# Nanobody design against a Bacillales carbohydrate binding domain-containing protein

Target, a carbohydrate binding domain-containing protein from Bacillales (possibly a single domain of it): MIQNILTINEDFEDDTTAPWLSRNTRLITVQSNTGKKHIRFQAPVRGSETSYLAQRVTLVPNHAYKITFFAKSKSNTGKLRVSLVGSFDPGTLIPIKKIPSSYRRFTVIIPAFAIGEKTDFDLEFRIINSSTTSIILDLDTVSLTQL

Starting nanobody, numbered sequentially along the chain: QVQLQESGGGLVQAGGSLRLSCAASGNVSSIYVTGWYRQAPGKERELVASILKSGRTSYADSVKGRFTISRDNAKNTVYLQMNSLKPEDTAVYYCAAYVPNDDYDGGTYNPFNAYWGQGTQVTVSS

Predicted starting complex, target first:
Amino acid sequence: MIQNILTINEDFEDDTTAPWLSRNTRLITVQSNTGKKHIRFQAPVRGSETSYLAQRVTLVPNHAYKITFFAKSKSNTGKLRVSLVGSFDPGTLIPIKKIPSSYRRFTVIIPAFAIGEKTDFDLEFRIINSSTTSIILDLDTVSLTQL
Amino acid sequence: QVQLQESGGGLVQAGGSLRLSCAASGNVSSIYVTGWYRQAPGKERELVASILKSGRTSYADSVKGRFTISRDNAKNTVYLQMNSLKPEDTAVYYCAAYVPNDDYDGGTYNPFNAYWGQGTQVTVSS
């Protein structure tokens, strides 16, 4: 059975963002009867502080990985970068205009060469804002599984 | 599209050397990284060494100090110099090239298309 490597606060239901390192984000309750919580990125205009969420992960060398997450946004500029920082993966840039206003599942594949011989990386979500308007994007239910 | 052809495998005594070649043709300027993988009988395929377009290299711990990956841009060829070979290096060696993929299908993002050679056998006898 393939298991999610993220074992702590991957669905953001704890009352904090820990162990995620974050900047320009906050914990938001958006669900009606389930009490589900999520992370909202509030990325300032270009030339301001960045907006990101990251968690340290320990991975098996020379294996590919799958990242899944749910995201929504009413913003139509900027990009969401999904990456393993420290790897050879340059990151997947998802145009925010392609992220719908209701939650949709996204999948990003990290090939084995990007992992290589290392074990420790940061799983990072970052807003790239090159516009004159701020960006709001909601993120939930992050999974990282070995392929 | 990219085509890869490996060569240089063979039978060698422990302690010996071999140089593998991976000749690329087609849209070679699109290659972001070239890697050498190996697969021994009954084992999973493992990354042995890689070289990025920038020239940055990486090695598996098991081969570090013994293997060297390099690139000859004039010949569009990536080499794996294998020194101090051991019986546990016996495997089929595959070359792989990864090309950035700009196509989004709306749900799954595969950042690279992978192109593989057919493999070349390396056998290290004791």

Every structure and outcome here is a computed prediction, not a laboratory measurement.

## 1. G106P

What happens when G106P puts proline into the binder's CDR3 loop?

Prediction: The candidate ranks worse than the starting design, which remains the reference, the best design so far. Proline stiffens a backbone that glycine leaves flexible, but neither design is placed reliably on the target, so no contact explains the loss.

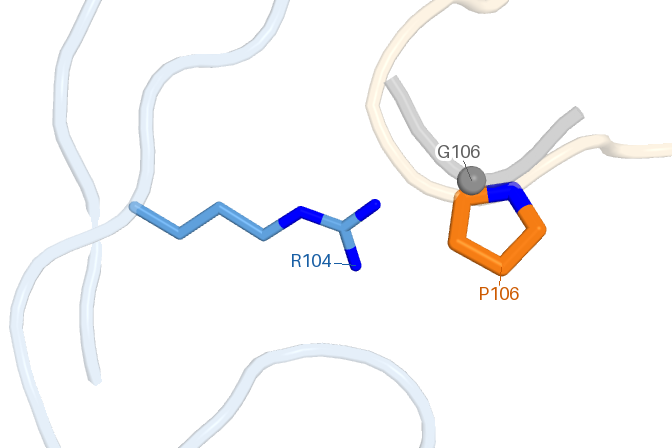
G106P near target Arg104, with the old side chain in gray, the new one in orange and target residues in blue. Only one of the repeated predictions is pictured each time, with dashes for its possible hydrogen bonds; some don't hold up in repeat predictions, and the text doesn't count them.

## 2. S58K and P111L

How does the binder fare with S58K in CDR2 and P111L in CDR3?

Prediction: It is less likely to bind, by the model, and both replacements are dropped. One adds a long, positive side chain and the other trades a rigid ring for leucine. Their effects cannot be separated, and the binding position stays uncertain.

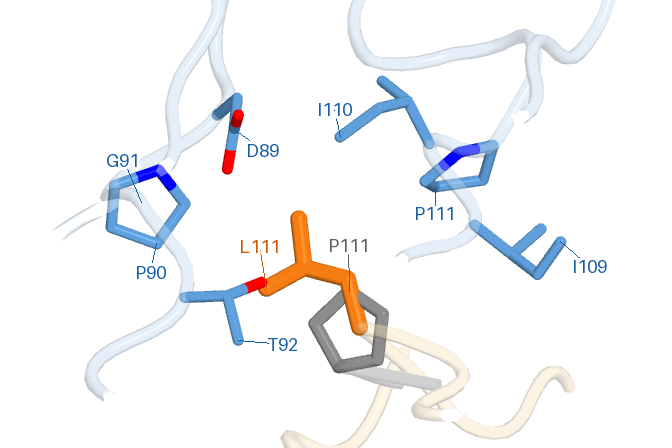
P111L beside target Asp89, Pro90 and Ile109.

## 3. S58Y and Y59S

What if the binder's neighboring CDR2 serine and tyrosine trade places, through S58Y and Y59S?

Prediction: The ranking hardly moves, and the reference stays. The aromatic ring shifts by one position, but the model finds no dependable arrangement of the complex either way.

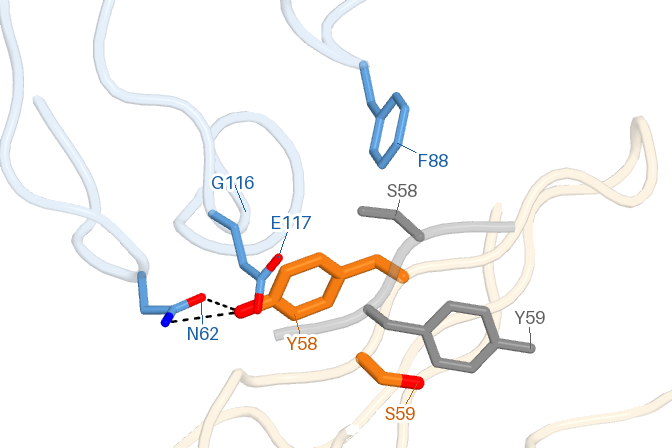
S58Y and Y59S with target Asn62, Phe88 and Glu117.

## 4. S58Y

What does S58Y do alone?

Prediction: Predicted affinity decreases, so the replacement is discarded. Binder Tyr59 is retained this time, and comparison with the previous candidate suggests that adjacent bulky rings suit CDR2 less well than a single ring. There is no trustworthy pose to check this against.

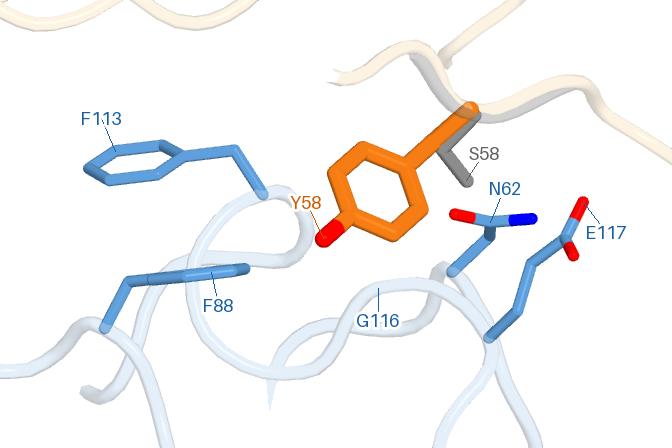
S58Y near target Asn62, Phe88 and Glu117, with the old binder laid onto the new pose.

## 5. G107R

How does G107R, which adds a long, positive side chain to the binder's CDR3, compare with the reference?

Prediction: The two rank about level, and glycine stays. Arginine can form salt bridges and hydrogen bonds, but here the binder still has no settled place on the target.

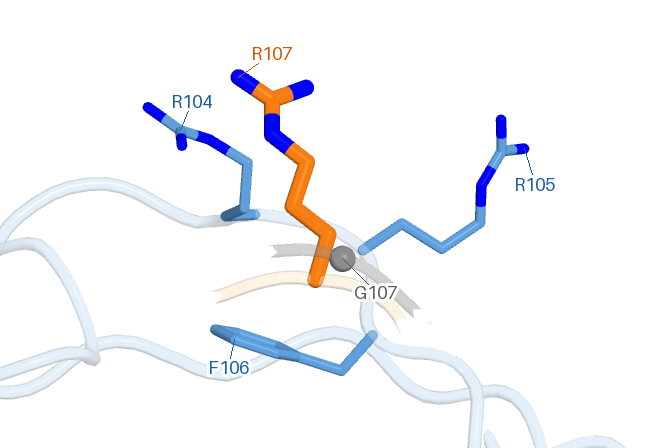
G107R next to target Arg104, Arg105 and Phe106.

## 6. Y98G

What follows when Y98G removes an aromatic side chain from the binder's CDR3?

Prediction: By the model, binding becomes less likely, and binder Tyr98 is kept. Glycine offers almost no packing surface and may loosen the loop, though both poses are too uncertain to confirm a cause.

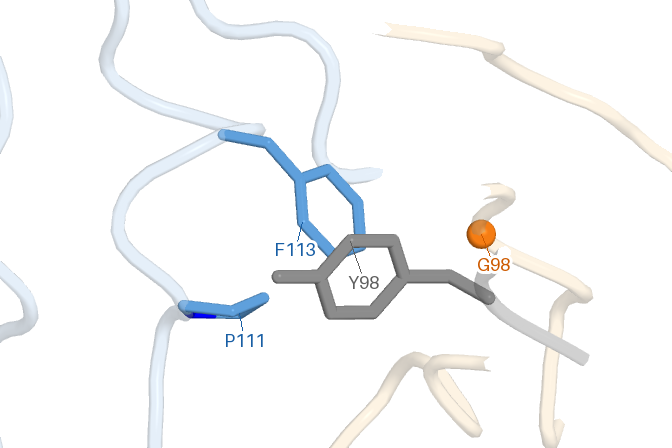
Y98G with target Pro111 and Phe113.

## 7. Y59D

What is the effect of Y59D, a negative charge in the binder's CDR2?

Prediction: Predicted affinity is essentially unchanged, and the reference stands. The original tyrosine has no reliable contacts to compare, while binder Asp59 lands close to target Glu117. Like charges repel, yet their proximity brings no evident net penalty.

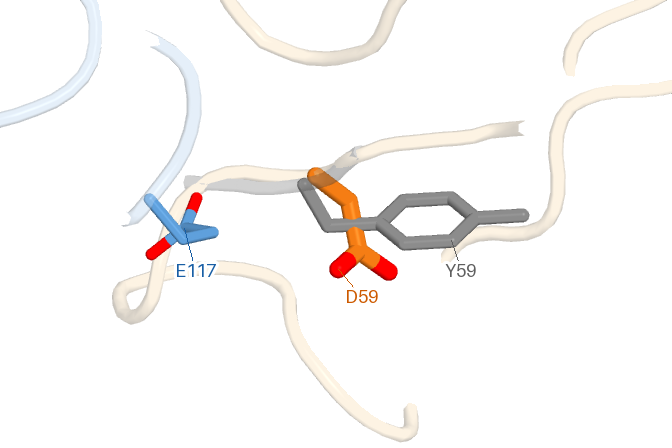
Y59D and target Glu117, with the old binder laid onto the new pose.

## 8. Y59N and G106Q

What comes of adding polar amides to the binder, with Y59N in CDR2 and G106Q in CDR3?

Prediction: This candidate ranks much like the reference and is not adopted. Both side chains can form hydrogen bonds, but the complex remains poorly defined, leaving their individual effects unknown.

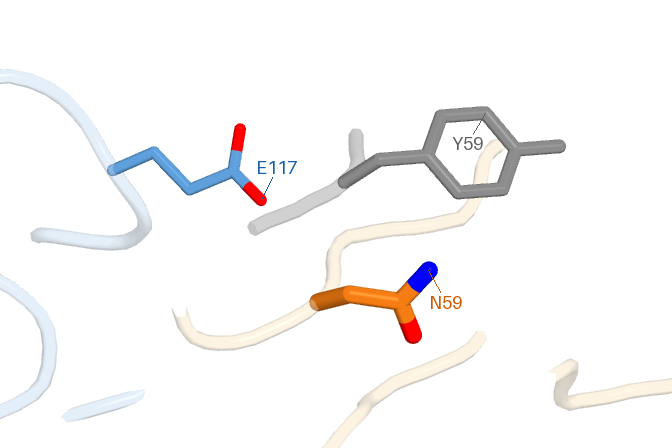
Y59N near target Glu117.

## 9. Y109R

How does the model respond to Y109R in the binder's CDR3?

Prediction: It ranks the candidate worse, so binder Tyr109 remains. A flat, largely nonpolar ring gives way to a flexible, charged chain. Lost packing surface is a possible reason, but neither design has a convincing pose.

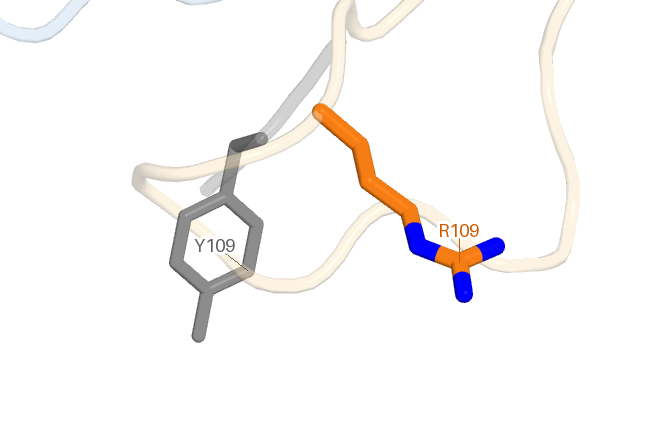
Y109R, with the old binder laid onto the new pose and no target residue close enough to draw.

## 10. G107Y

What happens when G107Y places an aromatic ring in the binder's CDR3?

Prediction: Predicted affinity increases sharply, and this candidate becomes the reference. The glycine design had no reliable pose. Binder Tyr107 now rests against target Pro100, Arg104 and Phe106, and its backbone forms a hydrogen bond with the backbone of Thr107, in a strand of the target.

A ring suits this patch of proline, phenylalanine and arginine's long stem, and probably anchors the loop beside the strand. Arginine at the same binder position brought no gain, so size alone seems insufficient.

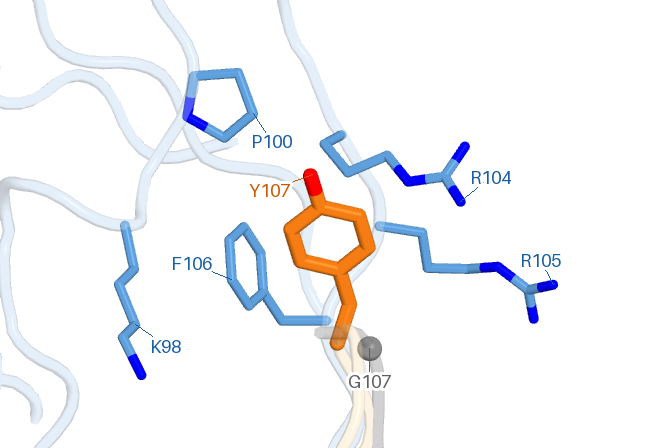
G107Y among target Pro100, Arg104 and Phe106.

## 11. L52T

With Tyr107 carried forward, how does the binder respond to L52T in CDR2?

Prediction: The candidate ranks worse and is set aside. Binder Leu52 lies against Phe88 in a target loop, whereas threonine makes no consistent contact with the target. The shorter, more polar side chain apparently cannot reach and cover that ring.

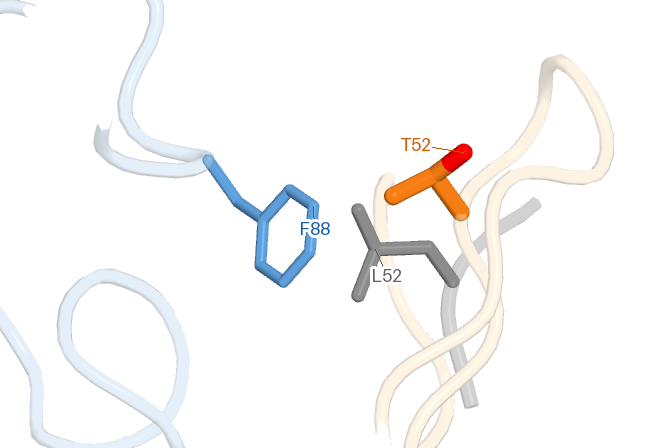
L52T beside target Phe88.

## 12. R56I

What does R56I, which exchanges a charged CDR2 side chain for a branched hydrocarbon, do to the binder?

Prediction: The model finds binding more likely, and Ile56 joins Tyr107 in the new reference. Both the old arginine and the isoleucine touch target Phe88. Isoleucine may suit the ring better because it is compact and brings no charge to bury. The gain comes despite lost contacts between binder Leu47 and target Phe113, and between binder Phe112 and target Pro90.

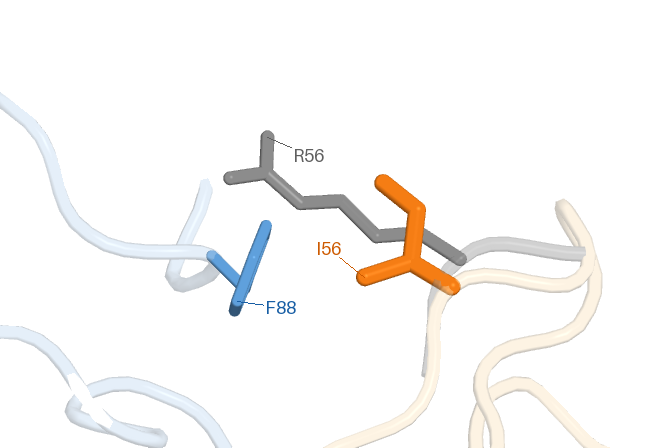
R56I beside target Phe88.

## 13. T108K

What is the result of T108K, between the binder's CDR3 residues Tyr107 and Tyr109?

Prediction: Predicted affinity decreases steeply, and the reference keeps its threonine. Either side chain touches target Thr107. Elsewhere, binder Leu47 and Phe112 regain their contacts with target Phe113 and Pro90, while binder Tyr59 loses a backbone hydrogen bond to target Asn62.

These shifts do not readily explain so large a loss. Threonine favors an extended backbone and may hold CDR3 along the target strand better than lysine does.

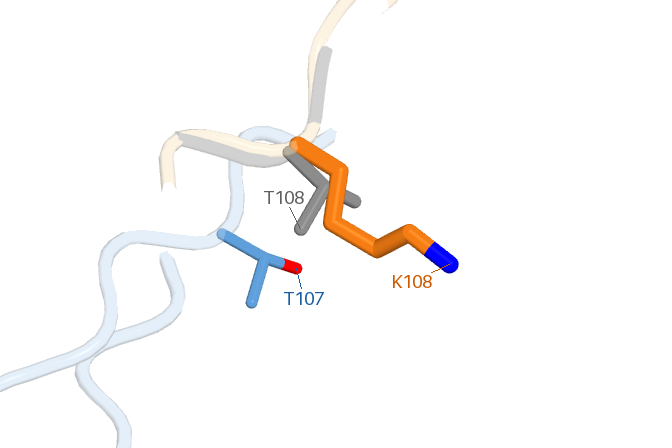
T108K opposite target Thr107.

## 14. S58H

How does S58H, an imidazole ring in the binder's CDR2, affect the ranking?

Prediction: The candidate ranks far worse and is dropped. Binder Ser58 touches only target Glu117. Histidine also reaches target Phe88 and Gly116, and forms a hydrogen bond to the Glu117 backbone.

The surroundings change too. Binder Leu47 leaves target Asn62 and Ala112, binder Tyr59 loses its backbone hydrogen bond to Asn62, and binder Asp61 approaches the similarly charged Glu117, although binder Phe112 picks up target Pro90. The larger side chain probably pushes this side of the binder out of place.

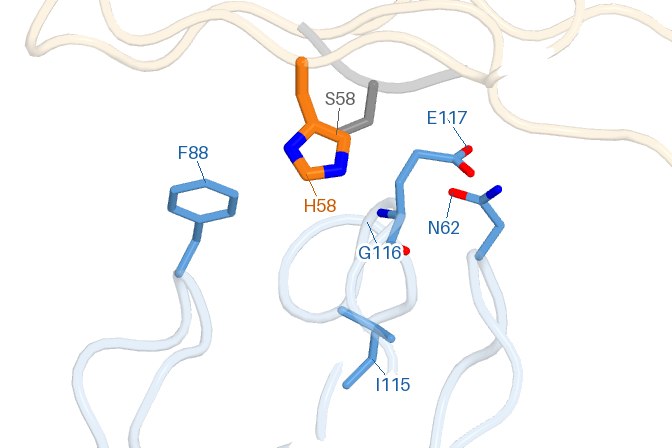
S58H among target Asn62, Phe88, Gly116 and Glu117.

## 15. Y107G

What if Y107G restores the binder's original CDR3 glycine, with Ile56 now present?

Prediction: Binding is less likely, by the model, so Tyr107 stays. Glycine keeps the backbone hydrogen bond with target Thr107 but gives up the packing against target Pro100, Arg104 and Phe106. This suggests that the ring contributes something beyond the backbone pairing.

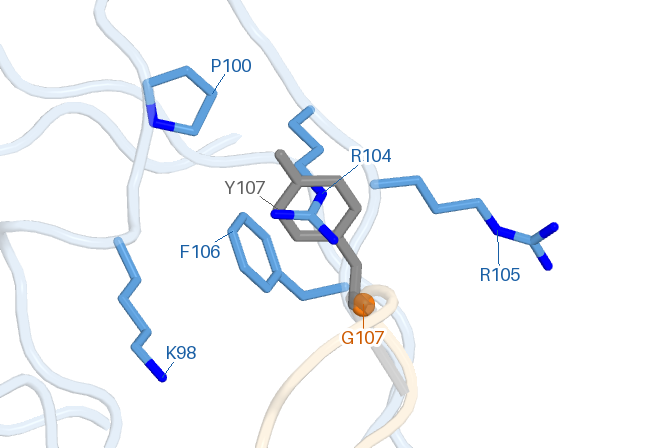
Y107G with target Pro100, Arg104 and Phe106.

## 16. Y109F

What changes when Y109F removes a hydroxyl group from the binder's CDR3?

Prediction: Predicted affinity holds about steady, and the reference is retained. Like tyrosine, phenylalanine sits against target Thr92, Ile94, Phe106 and Val108, and forms backbone hydrogen bonds with target Thr107 and Ile109. Binder Lys64 also comes into contact with target Glu117. The hydroxyl appears dispensable on this largely hydrophobic strand surface.

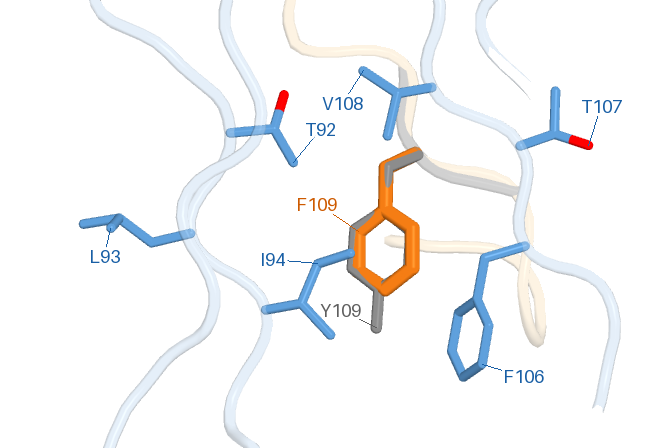
Y109F against target Thr92, Ile94, Phe106 and Val108.

## 17. V33S and P111R

How does the binder do with V33S in CDR1 and P111R in CDR3?

Prediction: It ranks better, and both replacements enter the reference. Binder Ser33 touches Phe113 in a target helix, as valine did. Binder Pro111 lay against target Ile109, whereas the arginine contacts target Asp89. Binder Leu52, Tyr98 and Phe112 also gain contacts with target Phe113, Pro111 and Asp89, respectively.

The smaller serine may let its neighbors settle closer, and arginine complements the aspartate's charge, though no salt bridge is modelled. Neither replacement is tested alone, so the credit belongs to the pair.

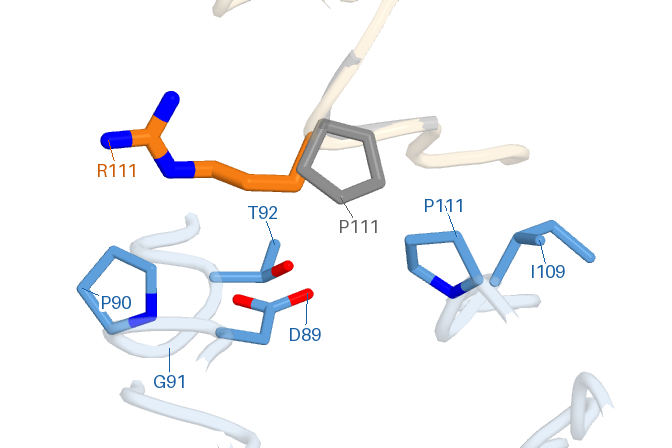
P111R near target Asp89, Pro90 and Ile109.

## 18. Y32R and R111H

What do Y32R in the binder's CDR1 and R111H in its CDR3 do together?

Prediction: Predicted affinity decreases, and neither is kept. Binder Arg32 preserves the tyrosine's hydrogen bond to the target Phe88 backbone and its contact with target Phe113. Binder His111 touches target Pro90 instead of Asp89, and binder Ser58 gains hydrogen bonds to target Asn62 and the Glu117 backbone. Losing the aromatic ring or the positive charge near Asp89 could each account for the decline.

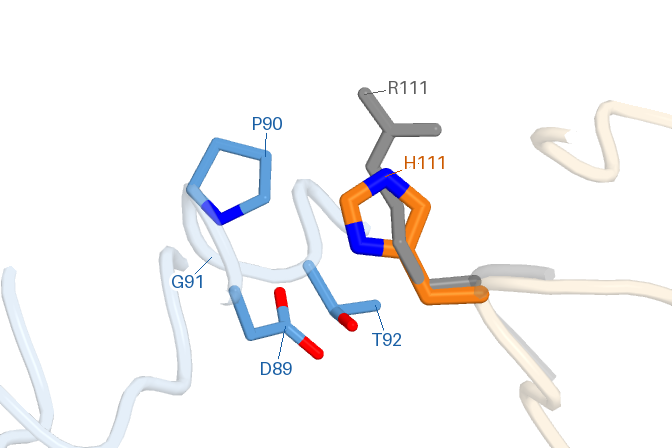
R111H beside target Asp89 and Pro90.

## The final design

The best design overall is candidate 17, carrying V33S, R56I, G107Y and P111R. It ranks far better than the start, and its interface is predicted with confidence.

Final sequence: QVQLQESGGGLVQAGGSLRLSCAASGNVSSIYSTGWYRQAPGKERELVASILKSGITSYADSVKGRFTISRDNAKNTVYLQMNSLKPEDTAVYYCAAYVPNDDYDGYTYNRFNAYWGQGTQVTVSS

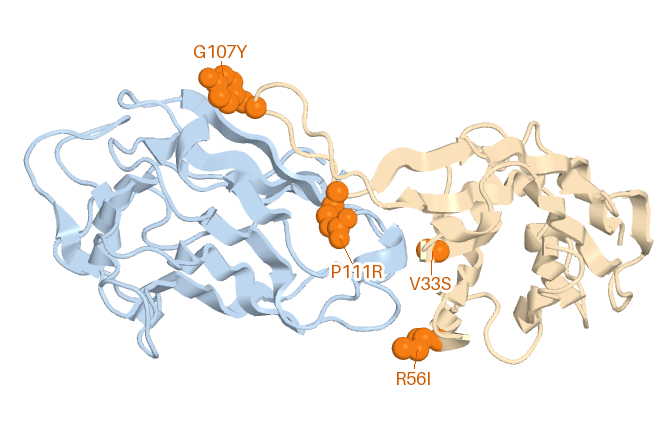
The final complex, with the target in pale blue, the binder in pale orange and side chains that differ from the start as orange spheres.

## What this target wants from a binder

The predictions favor a CDR3 that pairs its backbone with the target strand at Thr107 and Ile109. Binder position 107 wants an aromatic ring against target Pro100, Arg104 and Phe106. Binder position 109 takes tyrosine or phenylalanine against target Thr92, Ile94, Phe106 and Val108. Between them, threonine is strongly preferred to lysine.

They also favor covering target Phe88 with hydrophobic side chains, here binder Leu52 and Ile56. Target Phe113 is surrounded by binder Tyr32, Ser33, Leu47, Leu52, Tyr98 and Phe112. Binder Arg111, beside target Asp89, is supported only together with Ser33.

Near target Asn62 and Glu117, the model prefers a small serine at binder position 58, with binder Tyr59 making backbone hydrogen bonds and binder Lys64 forming a salt bridge to Glu117.

The predictions argue against bulk at binder position 58, a short polar residue at 52, lysine at 108, and removing the rings at 98, 107 or 109. Added contacts in one spot do not ensure a better ranking, especially when neighboring ones are lost.